# Reshaping a minibinder against a Tuberaceae RCC1/BLIP-II protein

The surface this binder covers is built from loops of an RCC1/BLIP-II protein from Tuberaceae. It is rich in arginine and lysine, with several tryptophans and a few acidic side chains among them. The 87-residue minibinder meets it with a loop and nearby helices.

Target sequence: MLYAFGSNGRGQLSLGHFEDAHTPTPCLIPSLFPSVPPSEIVAGGNHTALLFPSGECFVAGDNTNNQCCLPSATFPSLTTFYPLSNDHRWEHLSAGWNFTVLIDYGGKVFVSGNGQKGELGLGENSHNALLEEITDFLPGKVIQVASGMAHTLLLTASGDVWGWGAGRKGQLGEPIQSMVPRPRKVEVEFSVSKLDCGRDFSILVSRDNPQHIAVLGNDRYQIGPSLASRLGAEILDIQASWNGVYLLETSGTIKAWGKNDRGQLPPTDLNGITDIAVGSEHALAIAEDKTTNKRRIIAWGWGEHGNCGKPGGGDVIGEVFAPDIPALKIVRIGAGCATSFVWAEE

Starting binder: MSSVLEEWIEKFRERVEKMGPEEMSEEEKKELSREQAQKFKDDFNREYEEHGALASEEYGVPYWRKLDEEDSEDLADEFYHEVFGDN

Structure prediction before any mutation:
Amino acid sequence: MLYAFGSNGRGQLSLGHFEDAHTPTPCLIPSLFPSVPPSEIVAGGNHTALLFPSGECFVAGDNTNNQCCLPSATFPSLTTFYPLSNDHRWEHLSAGWNFTVLIDYGGKVFVSGNGQKGELGLGENSHNALLEEITDFLPGKVIQVASGMAHTLLLTASGDVWGWGAGRKGQLGEPIQSMVPRPRKVEVEFSVSKLDCGRDFSILVSRDNPQHIAVLGNDRYQIGPSLASRLGAEILDIQASWNGVYLLETSGTIKAWGKNDRGQLPPTDLNGITDIAVGSEHALAIAEDKTTNKRRIIAWGWGEHGNCGKPGGGDVIGEVFAPDIPALKIVRIGAGCATSFVWAEE
Amino acid sequence: MSSVLEEWIEKFRERVEKMGPEEMSEEEKKELSREQAQKFKDDFNREYEEHGALASEEYGVPYWRKLDEEDSEDLADEFYHEVFGDN
Repeated sequence: MLYAFGSNGRGQLSLGHFEDAHTPTPCLIPSLFPSVPPSEIVAGGNHTALLFPSGECFVAGDNTNNQCCLPSATFPSLTTFYPLSNDHRWEHLSAGWNFTVLIDYGGKVFVSGNGQKGELGLGENSHNALLEEITDFLPGKVIQVASGMAHTLLLTASGDVWGWGAGRKGQLGEPIQSMVPRPRKVEVEFSVSKLDCGRDFSILVSRDNPQHIAVLGNDRYQIGPSLASRLGAEILDIQASWNGVYLLETSGTIKAWGKNDRGQLPPTDLNGITDIAVGSEHALAIAEDKTTNKRRIIAWGWGEHGNCGKPGGGDVIGEVFAPDIPALKIVRIGAGCATSFVWAEE
Repeated sequence: MSSVLEEWIEKFRERVEKMGPEEMSEEEKKELSREQAQKFKDDFNREYEEHGALASEEYGVPYWRKLDEEDSEDLADEFYHEVFGDN
């Protein structure tokens, strides 16, 4: 039981139409949809991909540029989640504005979509692809992939990082290049255990010292220095919005830094947080009451399209909003570009 | 097919060529690019107020919101790169 709210102008919420949803709304789902929660909810600018533990992938939204990994001539848009071919079993996904990156269980890296800044990693002159393998790229065992608006980072089990796409802001490290059109190793002084991408910056967490987090690229909000000066508790999760970084501590508190002109940063007194999902300019979290074990969704930030779940839309600034989810068990959350997703069970 | 942003870039390139870009300082190039970006932002935001996401699509702007000052800075950098661009 997947609920969605937010921007739907290209069908990315899987509601069977193109109208925004301001409150949690049941997605239309195909009869063969898995009955277990997705392992990943991944969103680009105007498309959504769900990855299931089986390796199956479902897609919705804009496909005018093949970003949903299906032929655009046949599927210019998808208003209901549609399965990708069972010729592949997918292990990891990420999405940028007009592209999707897919890692199969064999460690092969595939791309689909459009990009003029090397986003596809297929060479300087490859600007559009339909589910195409990046050949001659053998990174080893992949454990994470993440994309910003126009760049991608891939993390291997050995702690090495590969990157491609737009690099002019330094988001792919040194040497700074306008475009990195094929996978290039990212130079960092430590083995990496976890990463994420903002719009045009990257965060890399040291394996040997998880309190050490590098920031590459556009850092106009002083996120790097703020991370370096923090007193750390154990990190449960870390995610980037377009212009912020959100750190979930094992204590159940959130620390965040970045742009805040629309309330993108959470109130400082949140507790009981077990999960976060950080969108482009808003966030969701699961809050659990330790005495009752009841779980609820909270949302905050820029909410123009209803992506904070507030009836009538609008920003949630300096506080949180708790959208009403018509189900008892909240299991998974996802957030994208003005989009929000909640998997809940009875 | 070209977006409104692509048209603005081409018109900016034409204007710059008439001004003699070989005689411009780096600061002059950056100032012109910032000015162009601000005009684009104001034009887009006017259209977005009236038409919402349809304006974003027509303009080729990857946002479902009005542009702010940080967006203008990024656009200035894009105008600079596209017109005065490094080799």

All structures and outcomes here come from prediction, and none has been measured. Each variant is made from the best design so far, the incumbent, and compared with it. Replacements are always in the binder.

## Y63D and D71N

With Y63D and D71N, the modelled complex seems more loosely bound. In the incumbent, loop residue Y63 hydrogen-bonds to target R199 and rests against target W242, while D71 in helix 4 forms a salt bridge with R199. The variant gives up an aromatic ring and that helix charge, and has no reliable placement from which to judge either loss.

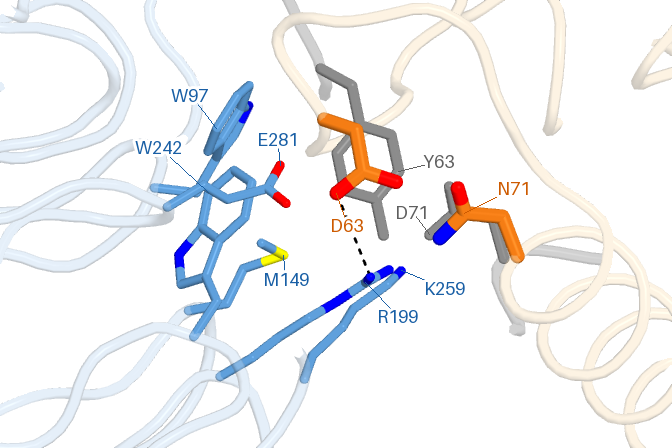
Y63D and D71N near target R199 and W242, with old side chains gray, new ones orange and target residues blue. Each close-up shows one of several predicted models, with close polar atoms joined by dashes; the text counts only contacts that most of the models share.

## D43E and W64N

The interaction made by the D43E/W64N variant is predicted to gain strength over the incumbent. Position 43, in helix 2, has no steady target contact with either side chain. In the loop, W64 lies against target N46, H305 and C337; the smaller N64 hydrogen-bonds to N46 and keeps the backbone hydrogen bond to H305. A polar group may suit this spot, although neither replacement is tested alone. Both are carried forward.

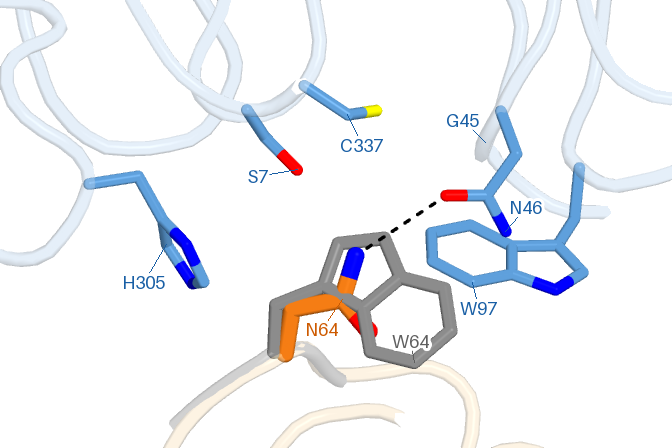
W64N among target N46, W97, H305 and C337.

## P62L and H81E

Against the incumbent, the P62L/H81E variant is predicted to bind much more weakly. Leucine retains the loop proline's contacts with target W97 and M149, and glutamate, like histidine, lies against target R168 from helix 4. Binder D77 loses its salt bridge to R168. These modest changes hardly explain so large a drop, though losing proline's rigidity could contribute.

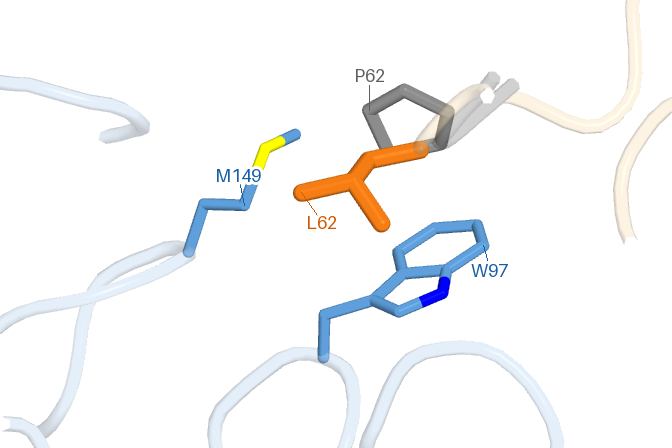
P62L beside target W97 and M149.

## R65I and H81L

Together, R65I and H81L appear to impair predicted binding severely. Loop residue R65 forms a salt bridge with target E281 and lies against target W302, while H81 touches target R168. Neither aliphatic replacement can form a salt bridge or a side-chain hydrogen bond. The variant has no dependable pose, and the two effects cannot be separated.

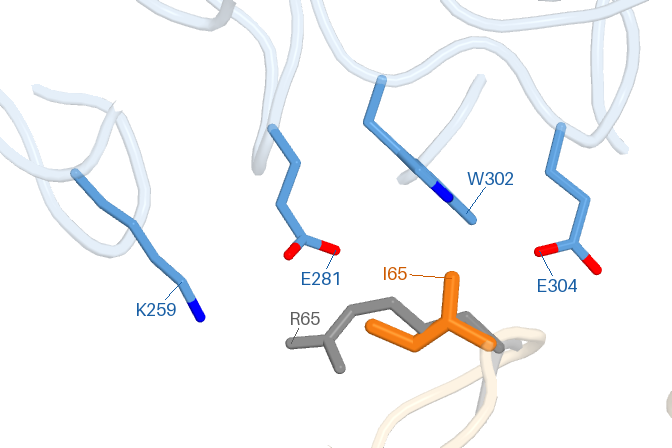
R65I near target E281 and W302, with the variant laid onto the earlier design's pose.

## E57T and E70R

With E57T and E70R, the computed complex seems less tightly bound. In helix 3, T57 exchanges a salt bridge with target R10 for hydrogen bonds to target N46 and W97. In helix 4, R70 loses glutamate's links to target Y221 and K259 and sits near the like charge of target R262. Contacts change elsewhere too, suggesting that the binder shifts as these charge pairs are lost.

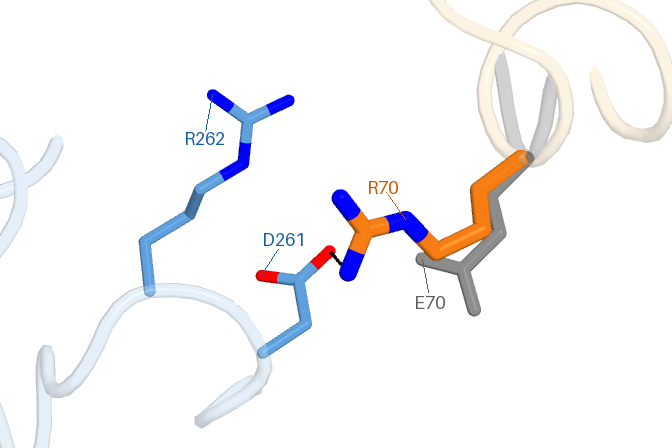
E70R near target D261 and R262, with the old binder laid onto the new pose.

## D68E and N87E

The D68E/N87E variant's predicted interaction loses much of the incumbent's strength. In the loop, E68 keeps aspartate's salt bridge to target K259, adds one to target R262 and remains near the like charge of target D261. At the C-terminus, E87 loses a faint contact with target S178. The contacts do not account for the decline, but they show that an extra salt bridge guarantees nothing.

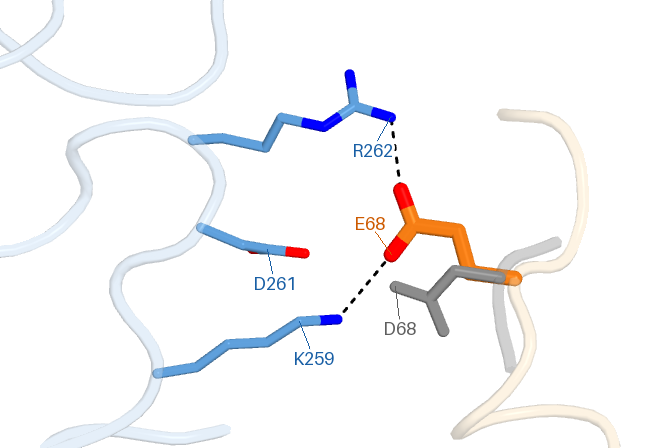
D68E beside target K259, D261 and R262.

## R65A and E78A

The R65A/E78A variant is expected to bind far more weakly than the incumbent. Alanine can replace neither R65's contacts with target E281 and W302 nor the salt bridges from E78, in helix 4, to target K117 and R168. No convincing pose emerges, plausibly because two separate attachments are removed at once.

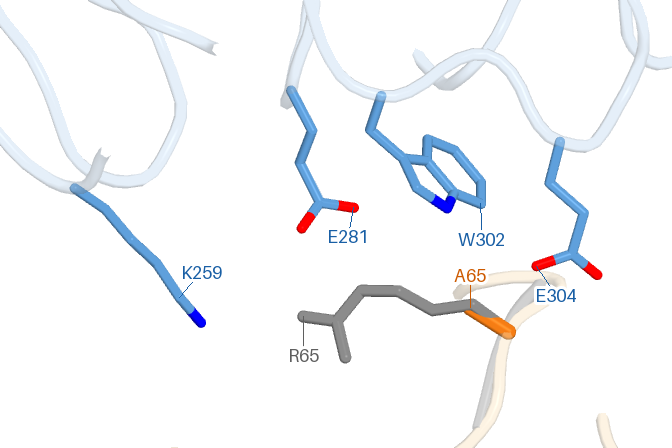
R65A near target E281 and W302, with the variant laid onto the earlier design's pose.

## R65H

R65H appears to damage predicted binding badly, and again leaves the binder's placement uncertain. This single replacement isolates position 65. Histidine is shorter than arginine and mostly neutral, so it probably cannot pair with target E281 while lying along target W302. Isoleucine and alanine also lack that reach and charge.

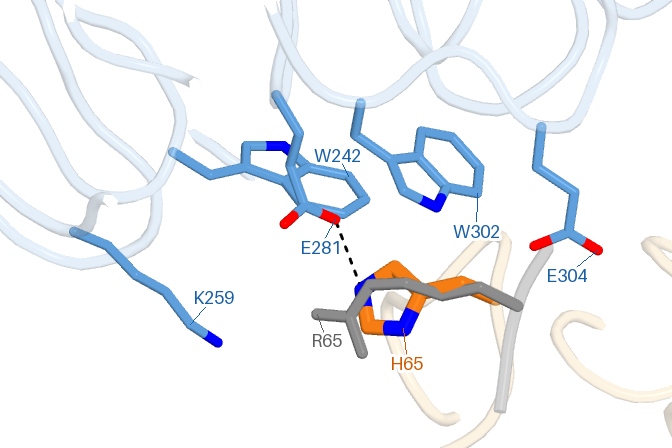
R65H near target K259, E281 and W302.

## E70R and D71E

With E70R and D71E, the modelled complex seems far more loosely bound. R70 keeps a hydrogen bond to target Y221, but trades the salt bridge with target K259 for proximity to three positive target residues: R199, R220 and K259. Position 71 only grazes R199, before and after. Binder E57 also loses its bridge to target R10. Repulsion at position 70 is a reasonable inference, consistent with the earlier E70R variant.

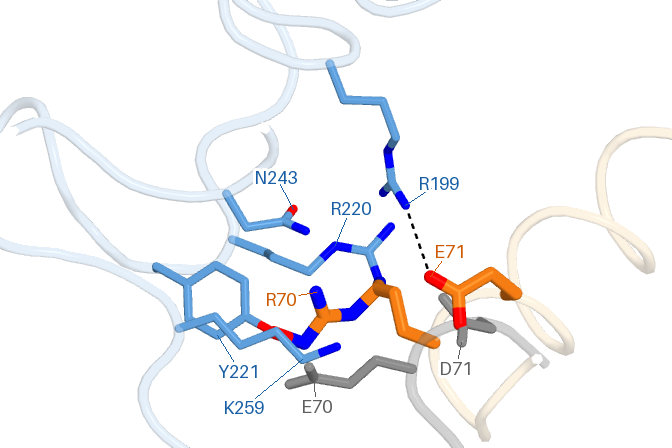
E70R and D71E near target R199, R220, Y221 and K259.

## Y48N and D74N

The interaction made by the Y48N/D74N variant is predicted to weaken sharply. Y48, in helix 2, hydrogen-bonds to target E304, and D74, in helix 4, bridges target R199 and R220. Asparagine shortens the first side chain and neutralizes the second. Either change could matter, and the variant yields no trustworthy pose.

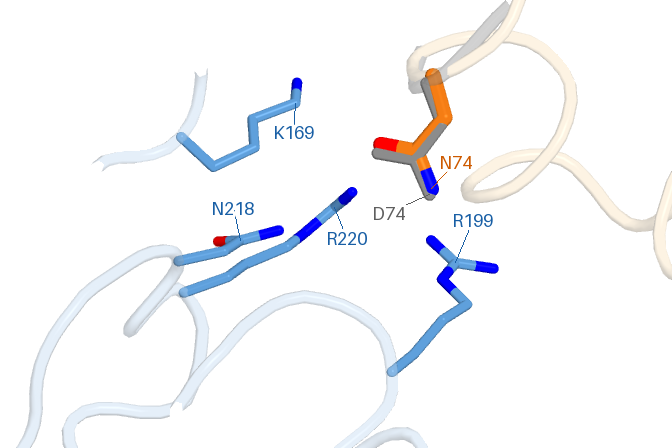
D74N near target R199 and R220.

## D77Y

Compared with the incumbent, the D77Y variant is predicted to bind more weakly. Aspartate in helix 4 forms salt bridges with target R168 and K169, whereas tyrosine merely rests against them. Charge pairing seems more useful here than aromatic bulk.

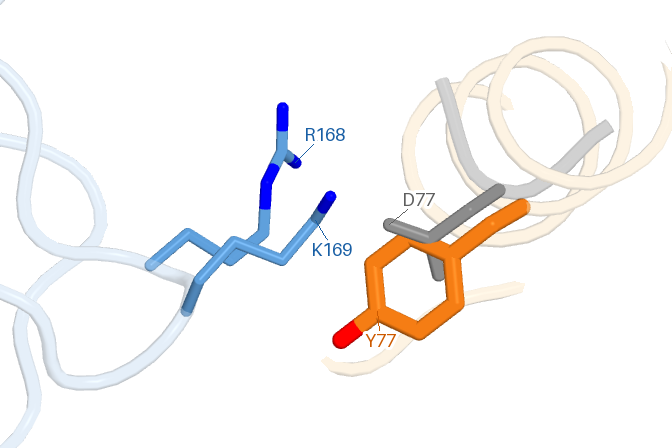
D77Y beside target R168 and K169.

## E70D

E70D appears to improve predicted binding. The shorter acid keeps the hydrogen bond to target Y221 and the salt bridge to target K259, and adds contact with target R220. Binder E73 also gains a salt bridge to R220. Removing one methylene may seat helix 4 better while preserving the charge that arginine reversed. D70 joins the incumbent.

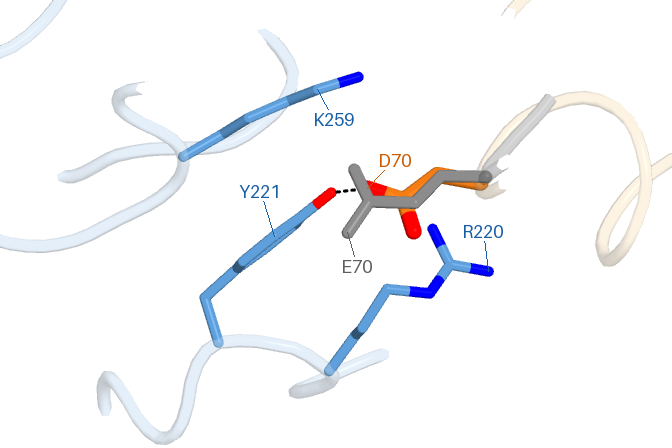
E70D among target R220, Y221 and K259.

## N64W and E78F

With N64W and E78F, the computed complex seems much less tightly bound. The restored tryptophan keeps the backbone hydrogen bond to target H305 and adds packing against target N46 and W97. F78 loses the salt bridge to target R168 and scarcely reaches it. Both the lost charge and the return to tryptophan are plausible causes.

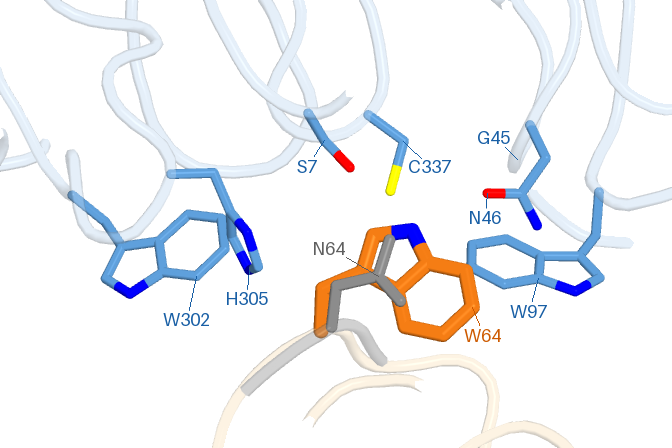
N64W among target N46, W97 and H305.

## E57D and Y63D

The E57D/Y63D variant's predicted interaction loses strength against the incumbent. D57 retains the salt bridge to target R10. D63 forms one with target R199, but abandons target W242 and approaches the like charge of target E281. Binder D70 also loses its bridge to target K259. Both Y63D variants fare worse, suggesting that the ring matters, though neither isolates it.

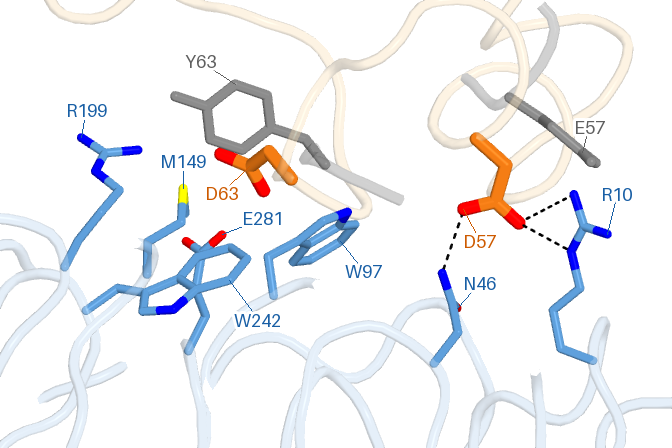
E57D and Y63D near target R10, R199, W242 and E281.

## Y63F and N64H

The Y63F/N64H variant is predicted to bind more tightly than the incumbent. F63 gives up the hydrogen bond to target R199 but packs against both R199 and target W242. H64 keeps the backbone hydrogen bond to target H305, hydrogen-bonds to target N46 and the backbone of target G45, and nestles against target W97, H305, C337 and A338. Histidine may combine asparagine's polarity with some of tryptophan's packing, although the credit cannot be divided. Both replacements are retained.

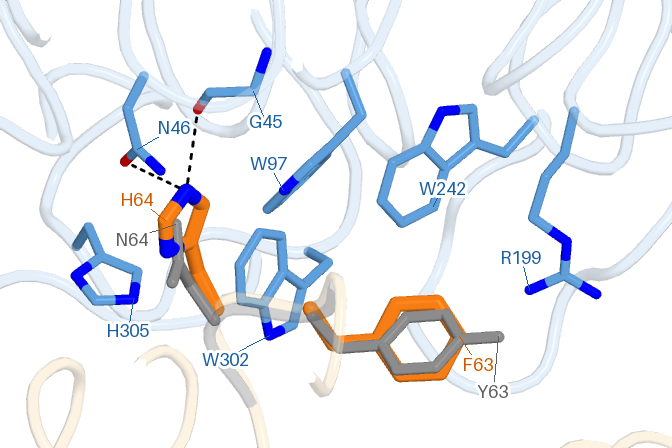
Y63F and N64H among target G45, N46, W97, R199, W242 and H305.

## The resulting design

The best design carries D43E, Y63F, N64H and E70D. It is predicted to bind far better than the starting binder, with a confidently modelled interface.

Final binder: MSSVLEEWIEKFRERVEKMGPEEMSEEEKKELSREQAQKFKDEFNREYEEHGALASEEYGVPFHRKLDEDDSEDLADEFYHEVFGDN

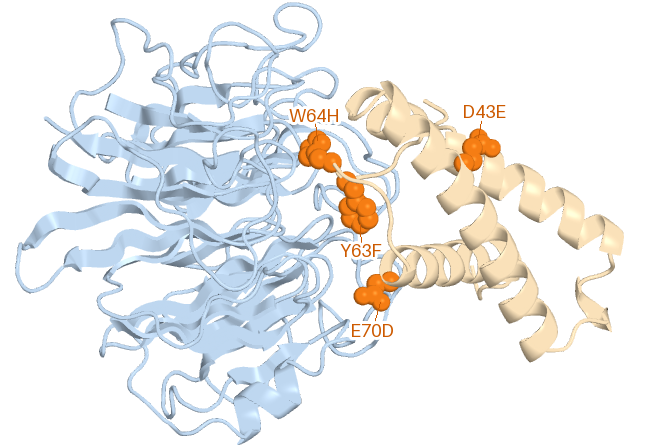
The whole final complex, with the target pale blue, the binder pale orange and side chains that differ from the start as orange spheres.

## What this target wants

In the binder's loop, the predictions favor an aromatic ring at 63 against target W242, a compact polar ring at 64 near target N46 and H305, and arginine at 65 against target E281 and W302. Along helix 4, they favor acids facing the target's arginines and lysines, most clearly aspartate at 70 and 77, with paired replacements also supporting D74 and E78. Binder Y48, E57, P62, D68, D71, E73 and H81 complete the interface, though their separate contributions remain untested.

The predictions argue against replacing R65, placing a positive charge at 70, putting aspartate at 63, or trading helix 4's acids for neutral side chains.